Target, a histidine triad (HIT) protein from Mycoplasmatota: MTIFEQIINREIPAYIIYEDDLVISFLDISQVTKGHTLVVTKKVYKDIFEIPEETLKHLIAVTKHISEAINKALKPEGINLLNNNGETAGQEVMHYHMHIIPRYQKNDVIFKFTNNIDSTKKEEYEKRANVIRAAL

Starting design, an 83-residue minibinder: SEAERMVRKLERAVERRLTPEEQKYVEIYPNGKAEDGKTIIIIKAGTGLDWARFRYDLYIFAFWAEDEGFSAEVVRVPGFVKQ

Structure prediction before any mutation:
């Protein structure tokens, strides 16, 4: 049983924002920024590869709806949507969920990215695009 | 006591989340009072517990205790095994 299942079952309290048959939304306890919110599937799907397409479509629509509410209520300067799939990508709970992270200043959240533009040749772009296209 | 009842709630949540083997690395207990008079609840985790998998869960448990009026801490203790 995942920790989110215990919240869905009301076995552990949470600050619930939205709920329907497919998803539940509540505040993330870490509050990376003010209003940091999760949108979570009610059934356990580990990641983007397990979640059914119809549930994913609905979850994205609810994410949009809640982001609009956050925008109106908290007036952030921007919003990040973050879905981590796999431990290497930072997934800590193996139960599909979307983070909504309101932004108020450029550096209230810091993402560290390696930029390989100078070392990536045109041929590499063509090869990578072809390999991905072939696997569709 | 009120603290003991909170500990029992947290222990039930641990039992629903962790296997019996994993539970050997988690202990929850009251441990004195904070400066503001709130009872301190310690959530102790040994390094044998998969930290990446369970750290968020332990922080949820601590948050729950704080929401109920306690002072809560998650403490990693190298080598800890319950009993």
């Amino acid at each position: 049983m995942t920790i989110f299942e215990q919240i869905i079952n009301r076995e552990i309290p949470a600050y619930i924002i939205y709920e329907d048959d497919l998803v539940i939304s509540f505040l993330d306890i870490s509050q990376v920024t003010k209003g940091h919110t999760l949108v979570v599937t009610k059934k356990v799907y580990k990641d983007i590869f397990e979640i059914p397409e119809e549930t994913l479509k609905h979850l994205i629509a609810v994410t949009k709806h809640i982001s609009e509410a956050i925008n109106k209520a908290l007036k952030p300067e921007g919003i990040n949507l973050l879905n981590n799939n796999g431990e290497t990508a930072g997934q800590e709970v193996m139960h599909y969920h979307m983070h909504i992270i309101p932004r108020y200043q450029k550096n209230d959240v810091i993402f560290k990215f390696t930029n390989n533009i100078d070392s990536t040749k045109k041929e590499e772009y063509e090869k990578r695009a072809n390999v991905i296209r072939a696997a569709l | 006591s009120e603290a003991e009842r909170m500990v029992r709630k947290l222990e039930r949540a641990v039992e629903r989340r962790l296997t019996p083997e994993e539970q050997k690395y988690v202990e929850i207990y009251p441990n004195g009072k904070a400066e503001d008079g709130k009872t301190i609840i310690i959530i102790k985790a040994g390094t044998g517990l998969d930290w990446a998998r369970f750290r968020y869960d332990l922080y949820i448990f601590a948050f729950w205790a704080e929401d109920e009026g306690f002072s809560a801490e998650v403490v990693r203790v190298p080598g800890f095994v319950k009993q």

The site on the target combines helical residues I3, F4 and Q6 with loop residues including M1, E11, I12, P13, Y15, D28, I29, E92 and V93. Binder helix 1 meets the target around Q6 and E11, while helix 3 covers a largely hydrophobic surface. All structures and binding outcomes here come from computed models of the complex, not from measurement. Each candidate in this ranked series is built on and compared with the working design, the best one so far.

Candidate 1 combines R16F, D57Y and W64V. In the starting binder, R16 contacts target M1, Q6 and E11, D57 lies against target I3, and W64 covers target I12 and P13. Together the mutations greatly decrease predicted affinity. No reliable binding pose emerges; lost polar bonds and reduced hydrophobic coverage may both contribute.

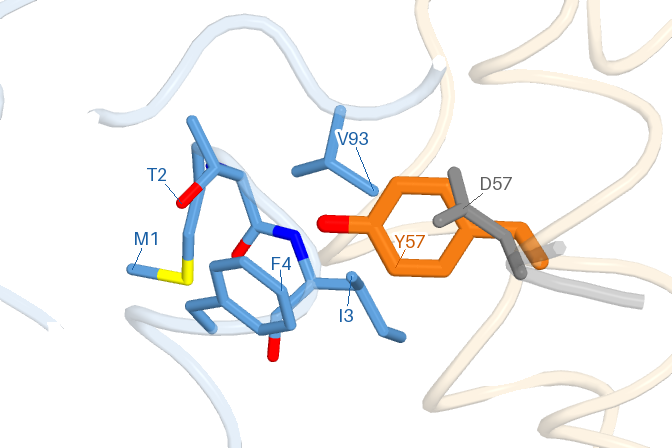
D57Y overlaid on the earlier pose near target I3, F4 and V93, with the old side chain gray, the new one orange and target residues blue. These views use one predicted model apiece and draw its polar contacts as dashes; some don't hold up in repeat predictions, and the text doesn't count them.

Candidate 2 carries D50N, at a binder loop position with no consistent target contact. Modeling suggests that it loosens binding severely. The binder can no longer be placed with confidence, which the contacts do not explain.

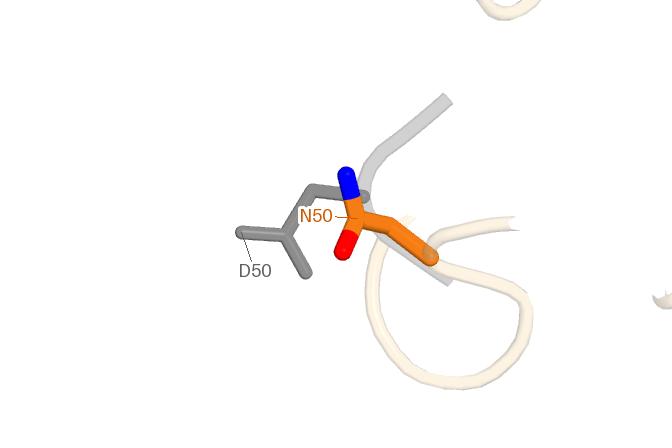
D50N, with no target residue near enough to draw.

Candidate 3 introduces R17A in helix 1, where the arginine rests on target T2. Its predicted effect is to improve binding, and it becomes the working design. The alanine only grazes target M1 and Q6. A long, charged side chain here may cost more in desolvation and lost mobility than its contact repays.

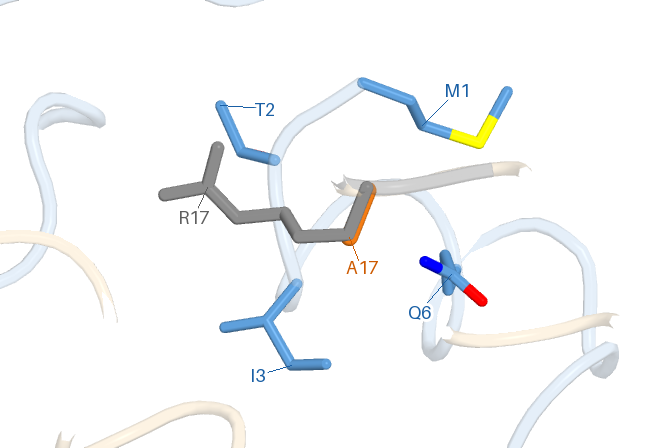
R17A beside target M1, T2, I3 and Q6.

Candidate 4 makes F63M in helix 3, replacing a ring that lies against target Y15 and I29. This binder is predicted to underperform the working design. Methionine reaches the same partners, but binder A13 and F61 lose their packing against target I12. The rigid ring may seat the helix better than a flexible chain does.

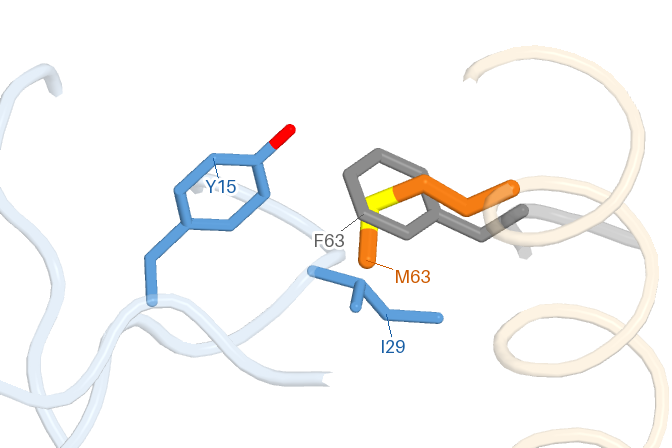
F63M beside target Y15 and I29.

Candidate 5 pairs Y59R with W64Y in helix 3. Binder Y59 brushes target I29, and W64 covers target I12 and P13. After these mutations, the binder is expected to hold the target more loosely. Both new residues keep the same partners, so the contacts reveal no clear cause.

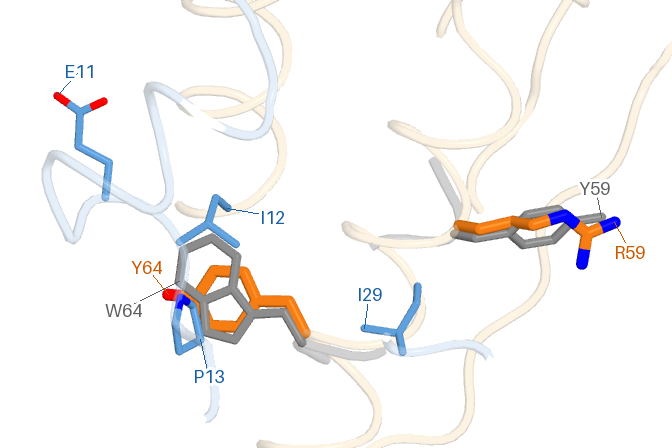
W64Y and Y59R with target E11, I12, P13 and I29.

Candidate 6 carries R55L, at the helix 3 arginine that forms a salt bridge with target E92. Per the model, it probably impairs recognition severely. No dependable pose is found. Leucine cannot pair with a carboxylate, suggesting that the charge pair helps anchor the binder.

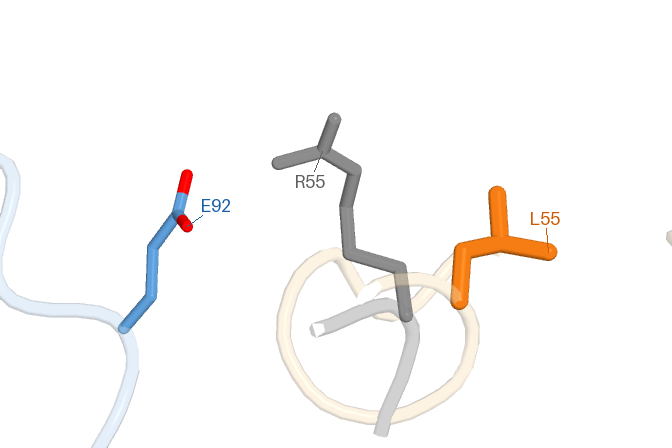
R55L beside target E92.

Candidate 7 introduces R16Q in helix 1. The arginine lies along target M1, Q6 and E11, hydrogen bonding to Q6 and forming a salt bridge with E11. The mutation decreases predicted affinity. Glutamine retains only packing against target Q6, presumably because it lacks both the reach and the charge.

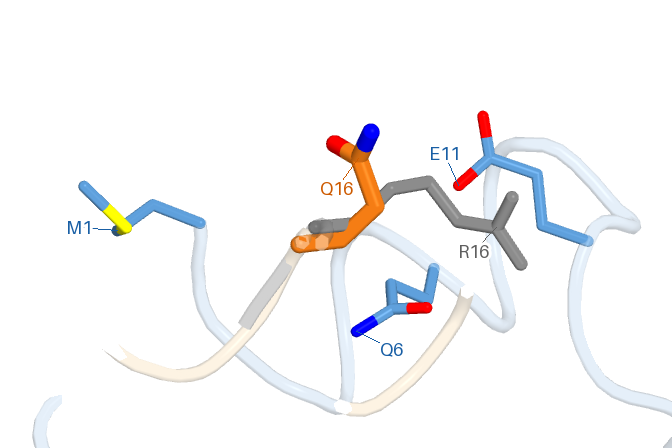
R16Q beside target M1, Q6 and E11.

Candidate 8 makes W64Y alone, at the tryptophan covering target I12 and P13. The modeled complex suggests looser binding. Tyrosine touches both residues, but its smaller, more polar ring probably covers them less well. This mutation could account for the outcome of candidate 5 without any effect from Y59R.

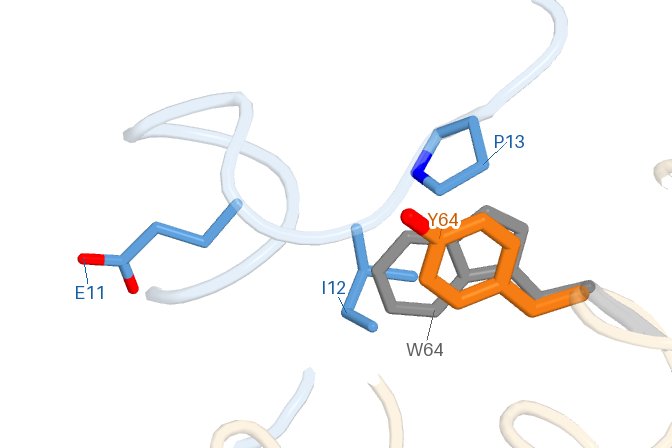
W64Y beside target E11, I12 and P13.

Candidate 9 combines A13T and Y56L. Binder A13, in helix 1, touches target I12 and makes a backbone hydrogen bond to target Q6. Binder Y56, in helix 3, sits among target I3, F4, I29 and V93 and hydrogen bonds to target D28. The computed effect is a large reduction in binding, with no trustworthy pose. Leucine lacks the ring and hydroxyl, and branched threonine may crowd helix 1; either could be responsible.

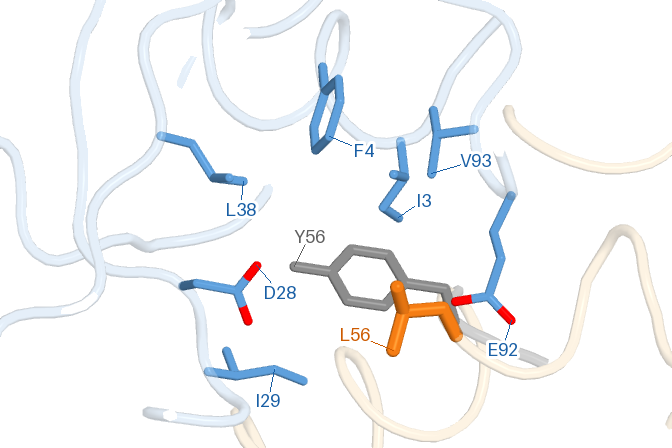
Y56L overlaid on the earlier pose among target I3, F4, D28, I29 and V93.

Candidate 10 carries R16L, replacing the arginine that spans target M1, Q6 and E11. In the prediction, it falls short of the working design. Leucine lies against target M1 and Q6 and gains a hydrogen bond between its backbone and that of M1. This apparently cannot offset losing the polar bonds to target Q6 and E11.

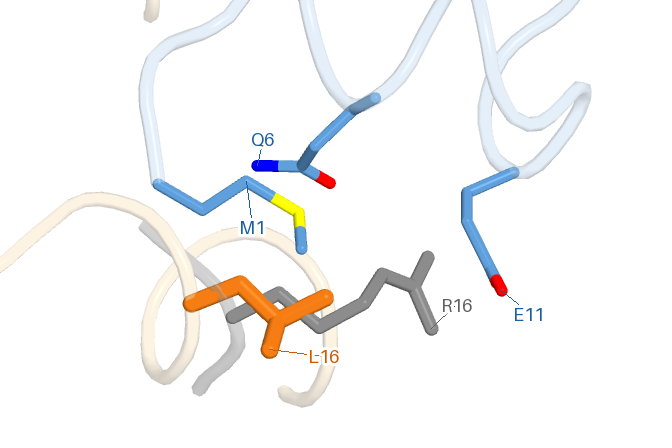
R16L beside target M1, Q6 and E11.

Candidate 11 pairs R16K with W64Y, altering the partner of target M1, Q6 and E11 and the ring over target I12 and P13. The modeled binder holds on more loosely than the working design. Lysine keeps the salt bridge and trades the hydrogen bond to target Q6 for a backbone bond to M1. Tyrosine keeps its partners, while binder A13 loses target I12. Since W64Y is unfavorable alone, lysine need not be the cause.

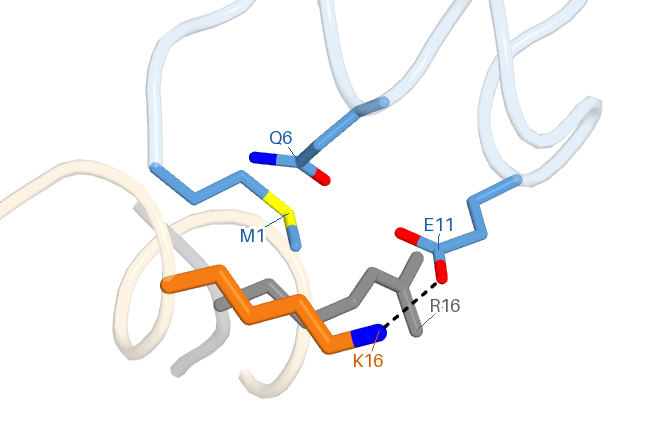
R16K beside target M1, Q6 and E11.

Candidate 12 combines R16H and R53I. Binder R16 bonds to target Q6 and E11, whereas R53, in helix 3, only skims target E92. According to the model, the pair probably does major harm to recognition, and the pose becomes uncertain. Short, mostly neutral histidine is unlikely to keep the salt bridge, though R53I may also contribute.

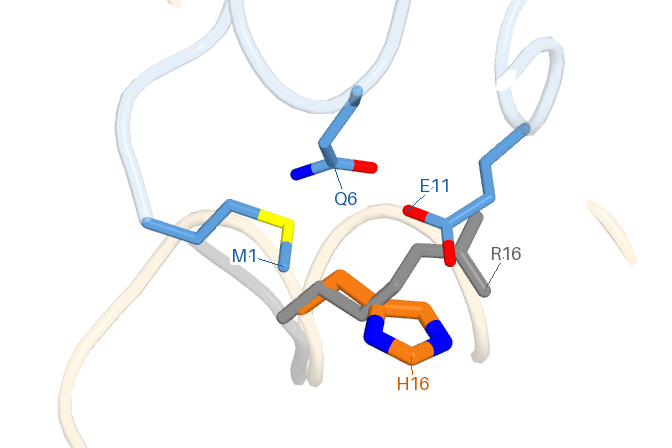
R16H overlaid on the earlier pose near target M1, Q6 and E11.

Candidate 13 introduces Y56R, at the tyrosine that nestles among target I3, F4, I29 and V93 and bonds to D28. The mutation sharply decreases predicted affinity, leaving no reliable pose. Although arginine could in principle pair with target D28, the hydrophobic surroundings probably disfavor its charge.

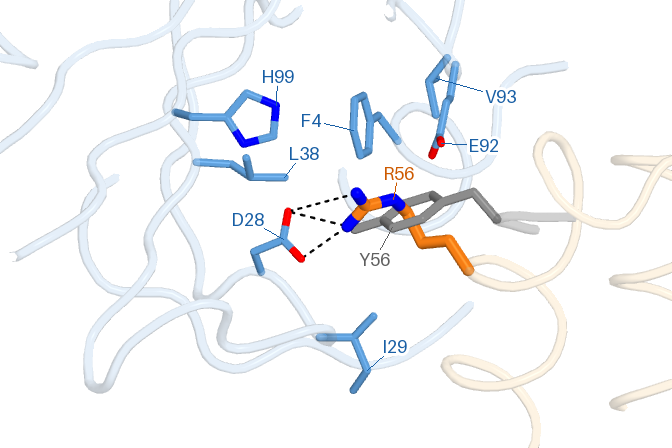
Y56R among target F4, D28, I29, E92 and V93.

Candidate 14 makes D50N in the binder loop, now alongside R17A; the aspartate has no lasting target contact. The modeled complex suggests tighter binding, and the mutation joins the working design. Asparagine likewise makes no steady contact, though binder D67 gains packing against target Y15. The contacts do not explain the reversal from candidate 2, which may reflect the changed background or variability in the prediction.

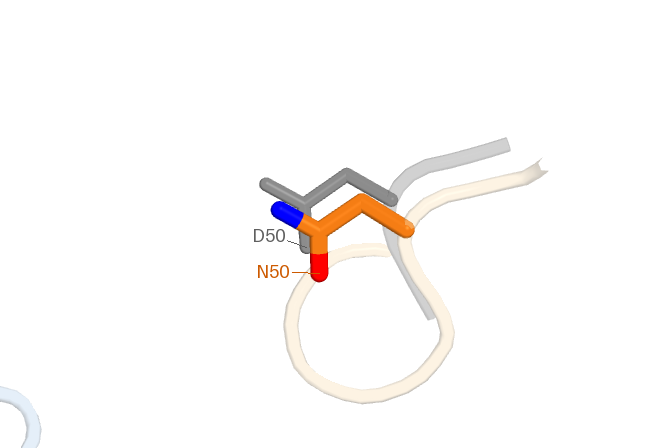
D50N, with no target residue within drawing distance.

Candidate 15 pairs R55K with D57F in helix 3. Binder R55 packs and forms a salt bridge with target E92, and binder D57 touches target I3. The predicted result is much weaker binding, without a dependable pose. Lysine may reach the carboxylate less well, or phenylalanine may be too bulky beside target I3.

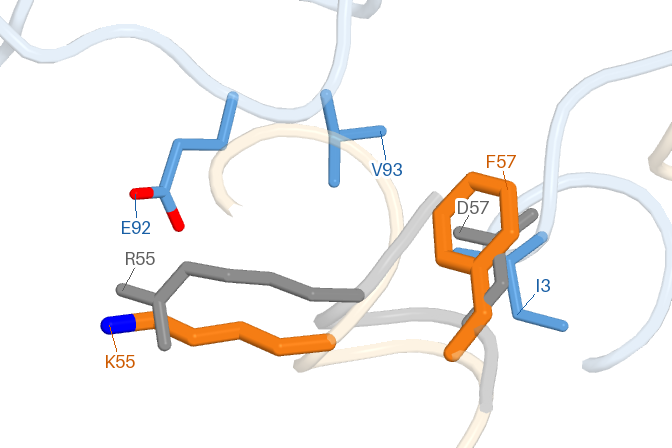
D57F and R55K with target I3, E92 and V93.

Candidate 16 combines A13M and R16V in helix 1, where alanine contacts target Q6 and I12 and arginine contacts target M1, Q6 and E11. This binder is predicted to underperform the working design by a wide margin, and its placement is unresolved. Valine cannot form the salt bridge, and methionine may overfill the space beside target I12.

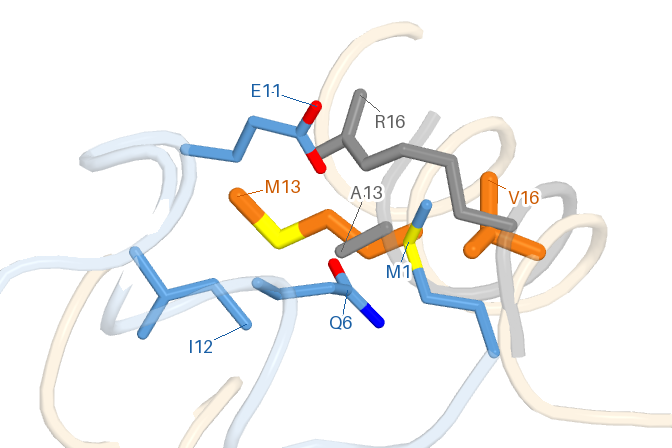
R16V and A13M with target M1, Q6, E11 and I12.

Candidate 17 carries W64E, replacing the ring over target I12 and P13. The binder is expected to hold on far more loosely, and no convincing pose remains. Glutamate probably fails by offering a charge to a nonpolar patch, with target E11 possibly adding repulsion.

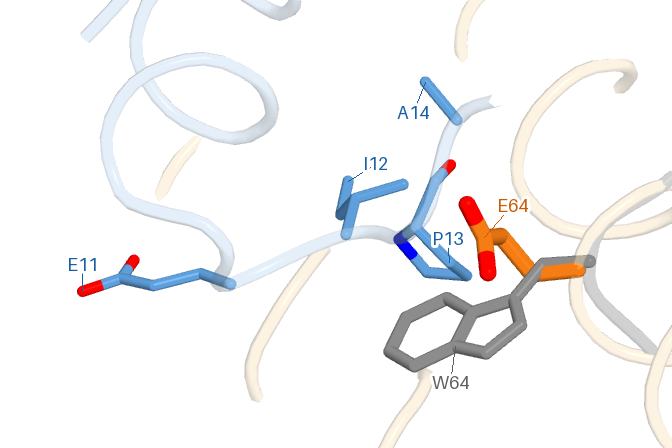
W64E overlaid on the earlier pose near target E11, I12, P13 and A14.

Candidate 18 pairs F61L with D67L in helix 3. Binder F61 rests on target I3 and I12, while D67 touches and hydrogen bonds to target Y15. Per the model, the pair probably enhances recognition, and both mutations are kept. Binder L67 lies against target P13 and Y15, whereas L61 scarcely reaches the old partners. Binder Y56 gains packing on target E92, and binder A13 loses target I12. Binder R16 gains a backbone bond to target M1 but loses its Q6 hydrogen bond and E11 packing. Hydrophobic coverage of target P13 and Y15 is a plausible benefit, although neither mutation is tested alone.

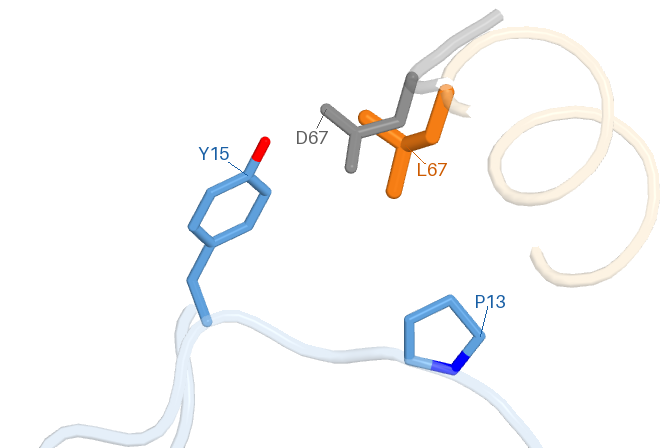
D67L beside target P13 and Y15.

Candidate 19 combines R16K, D57P and E73K. Binder R16 contacts target M1 and Q6 and pairs with E11; binder D57 touches target I3; and binder E73, in strand 3, has no consistent target contact. The mutations increase predicted affinity, and all three are kept. Binder K16 and P57 preserve their predecessors' contacts, and K73 gains none, so the cause is unclear. Removing two carboxylates might suit a site bearing several acidic residues, and proline might fit better against nonpolar target I3.

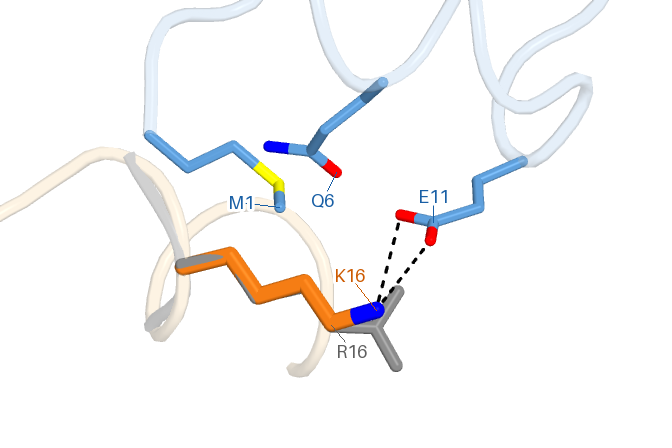
R16K with target M1, Q6 and E11.

The best design overall is candidate 19, which carries R16K, R17A, D50N, D57P, F61L, D67L and E73K. It is predicted to bind far better than the starting design, with a confidently modeled interface in which binder R53 also rests on target M94.

Final sequence: SEAERMVRKLERAVEKALTPEEQKYVEIYPNGKAEDGKTIIIIKAGTGLNWARFRYPLYILAFWAELEGFSAKVVRVPGFVKQ

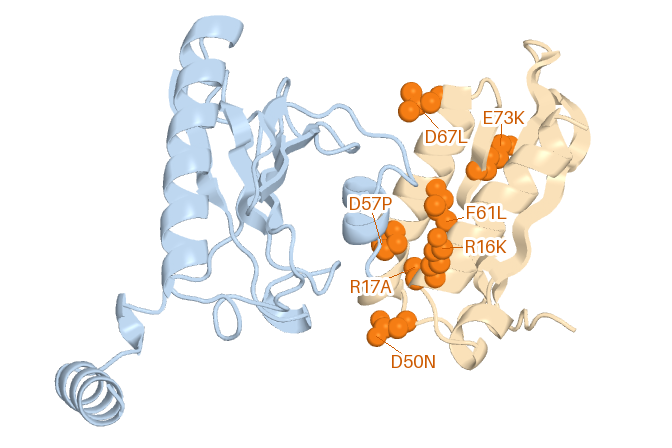
The final complex, with the target pale blue, the binder pale orange and side chains that differ from the start as orange spheres.

The predictions favor a binder whose helix 3 presents an aromatic, hydrophobic face. Position 56 suits tyrosine, which fits among target F4, I29 and V93 while bonding to D28. Position 63 prefers phenylalanine to methionine against target Y15 and I29, and position 64 prefers tryptophan over target I12 and P13. Binder I60 contacts target I3 and I29 but is never varied. Leucines at 61 and 67 are favored as a pair, and proline at 57 only has support in combination.

Around this face, the predictions favor two positive charges: arginine at binder position 55 for target E92, and arginine or lysine at position 16 for target E11. Alanine is preferred to arginine at binder position 17, while asparagine at 50 helps in only one of two backgrounds. They argue against neutral replacements at 16 or 55, arginine at 56, and a smaller or acidic residue at 64. Larger residues at 13 and aromatic ones at 57 also warrant caution, although they appear only alongside other mutations.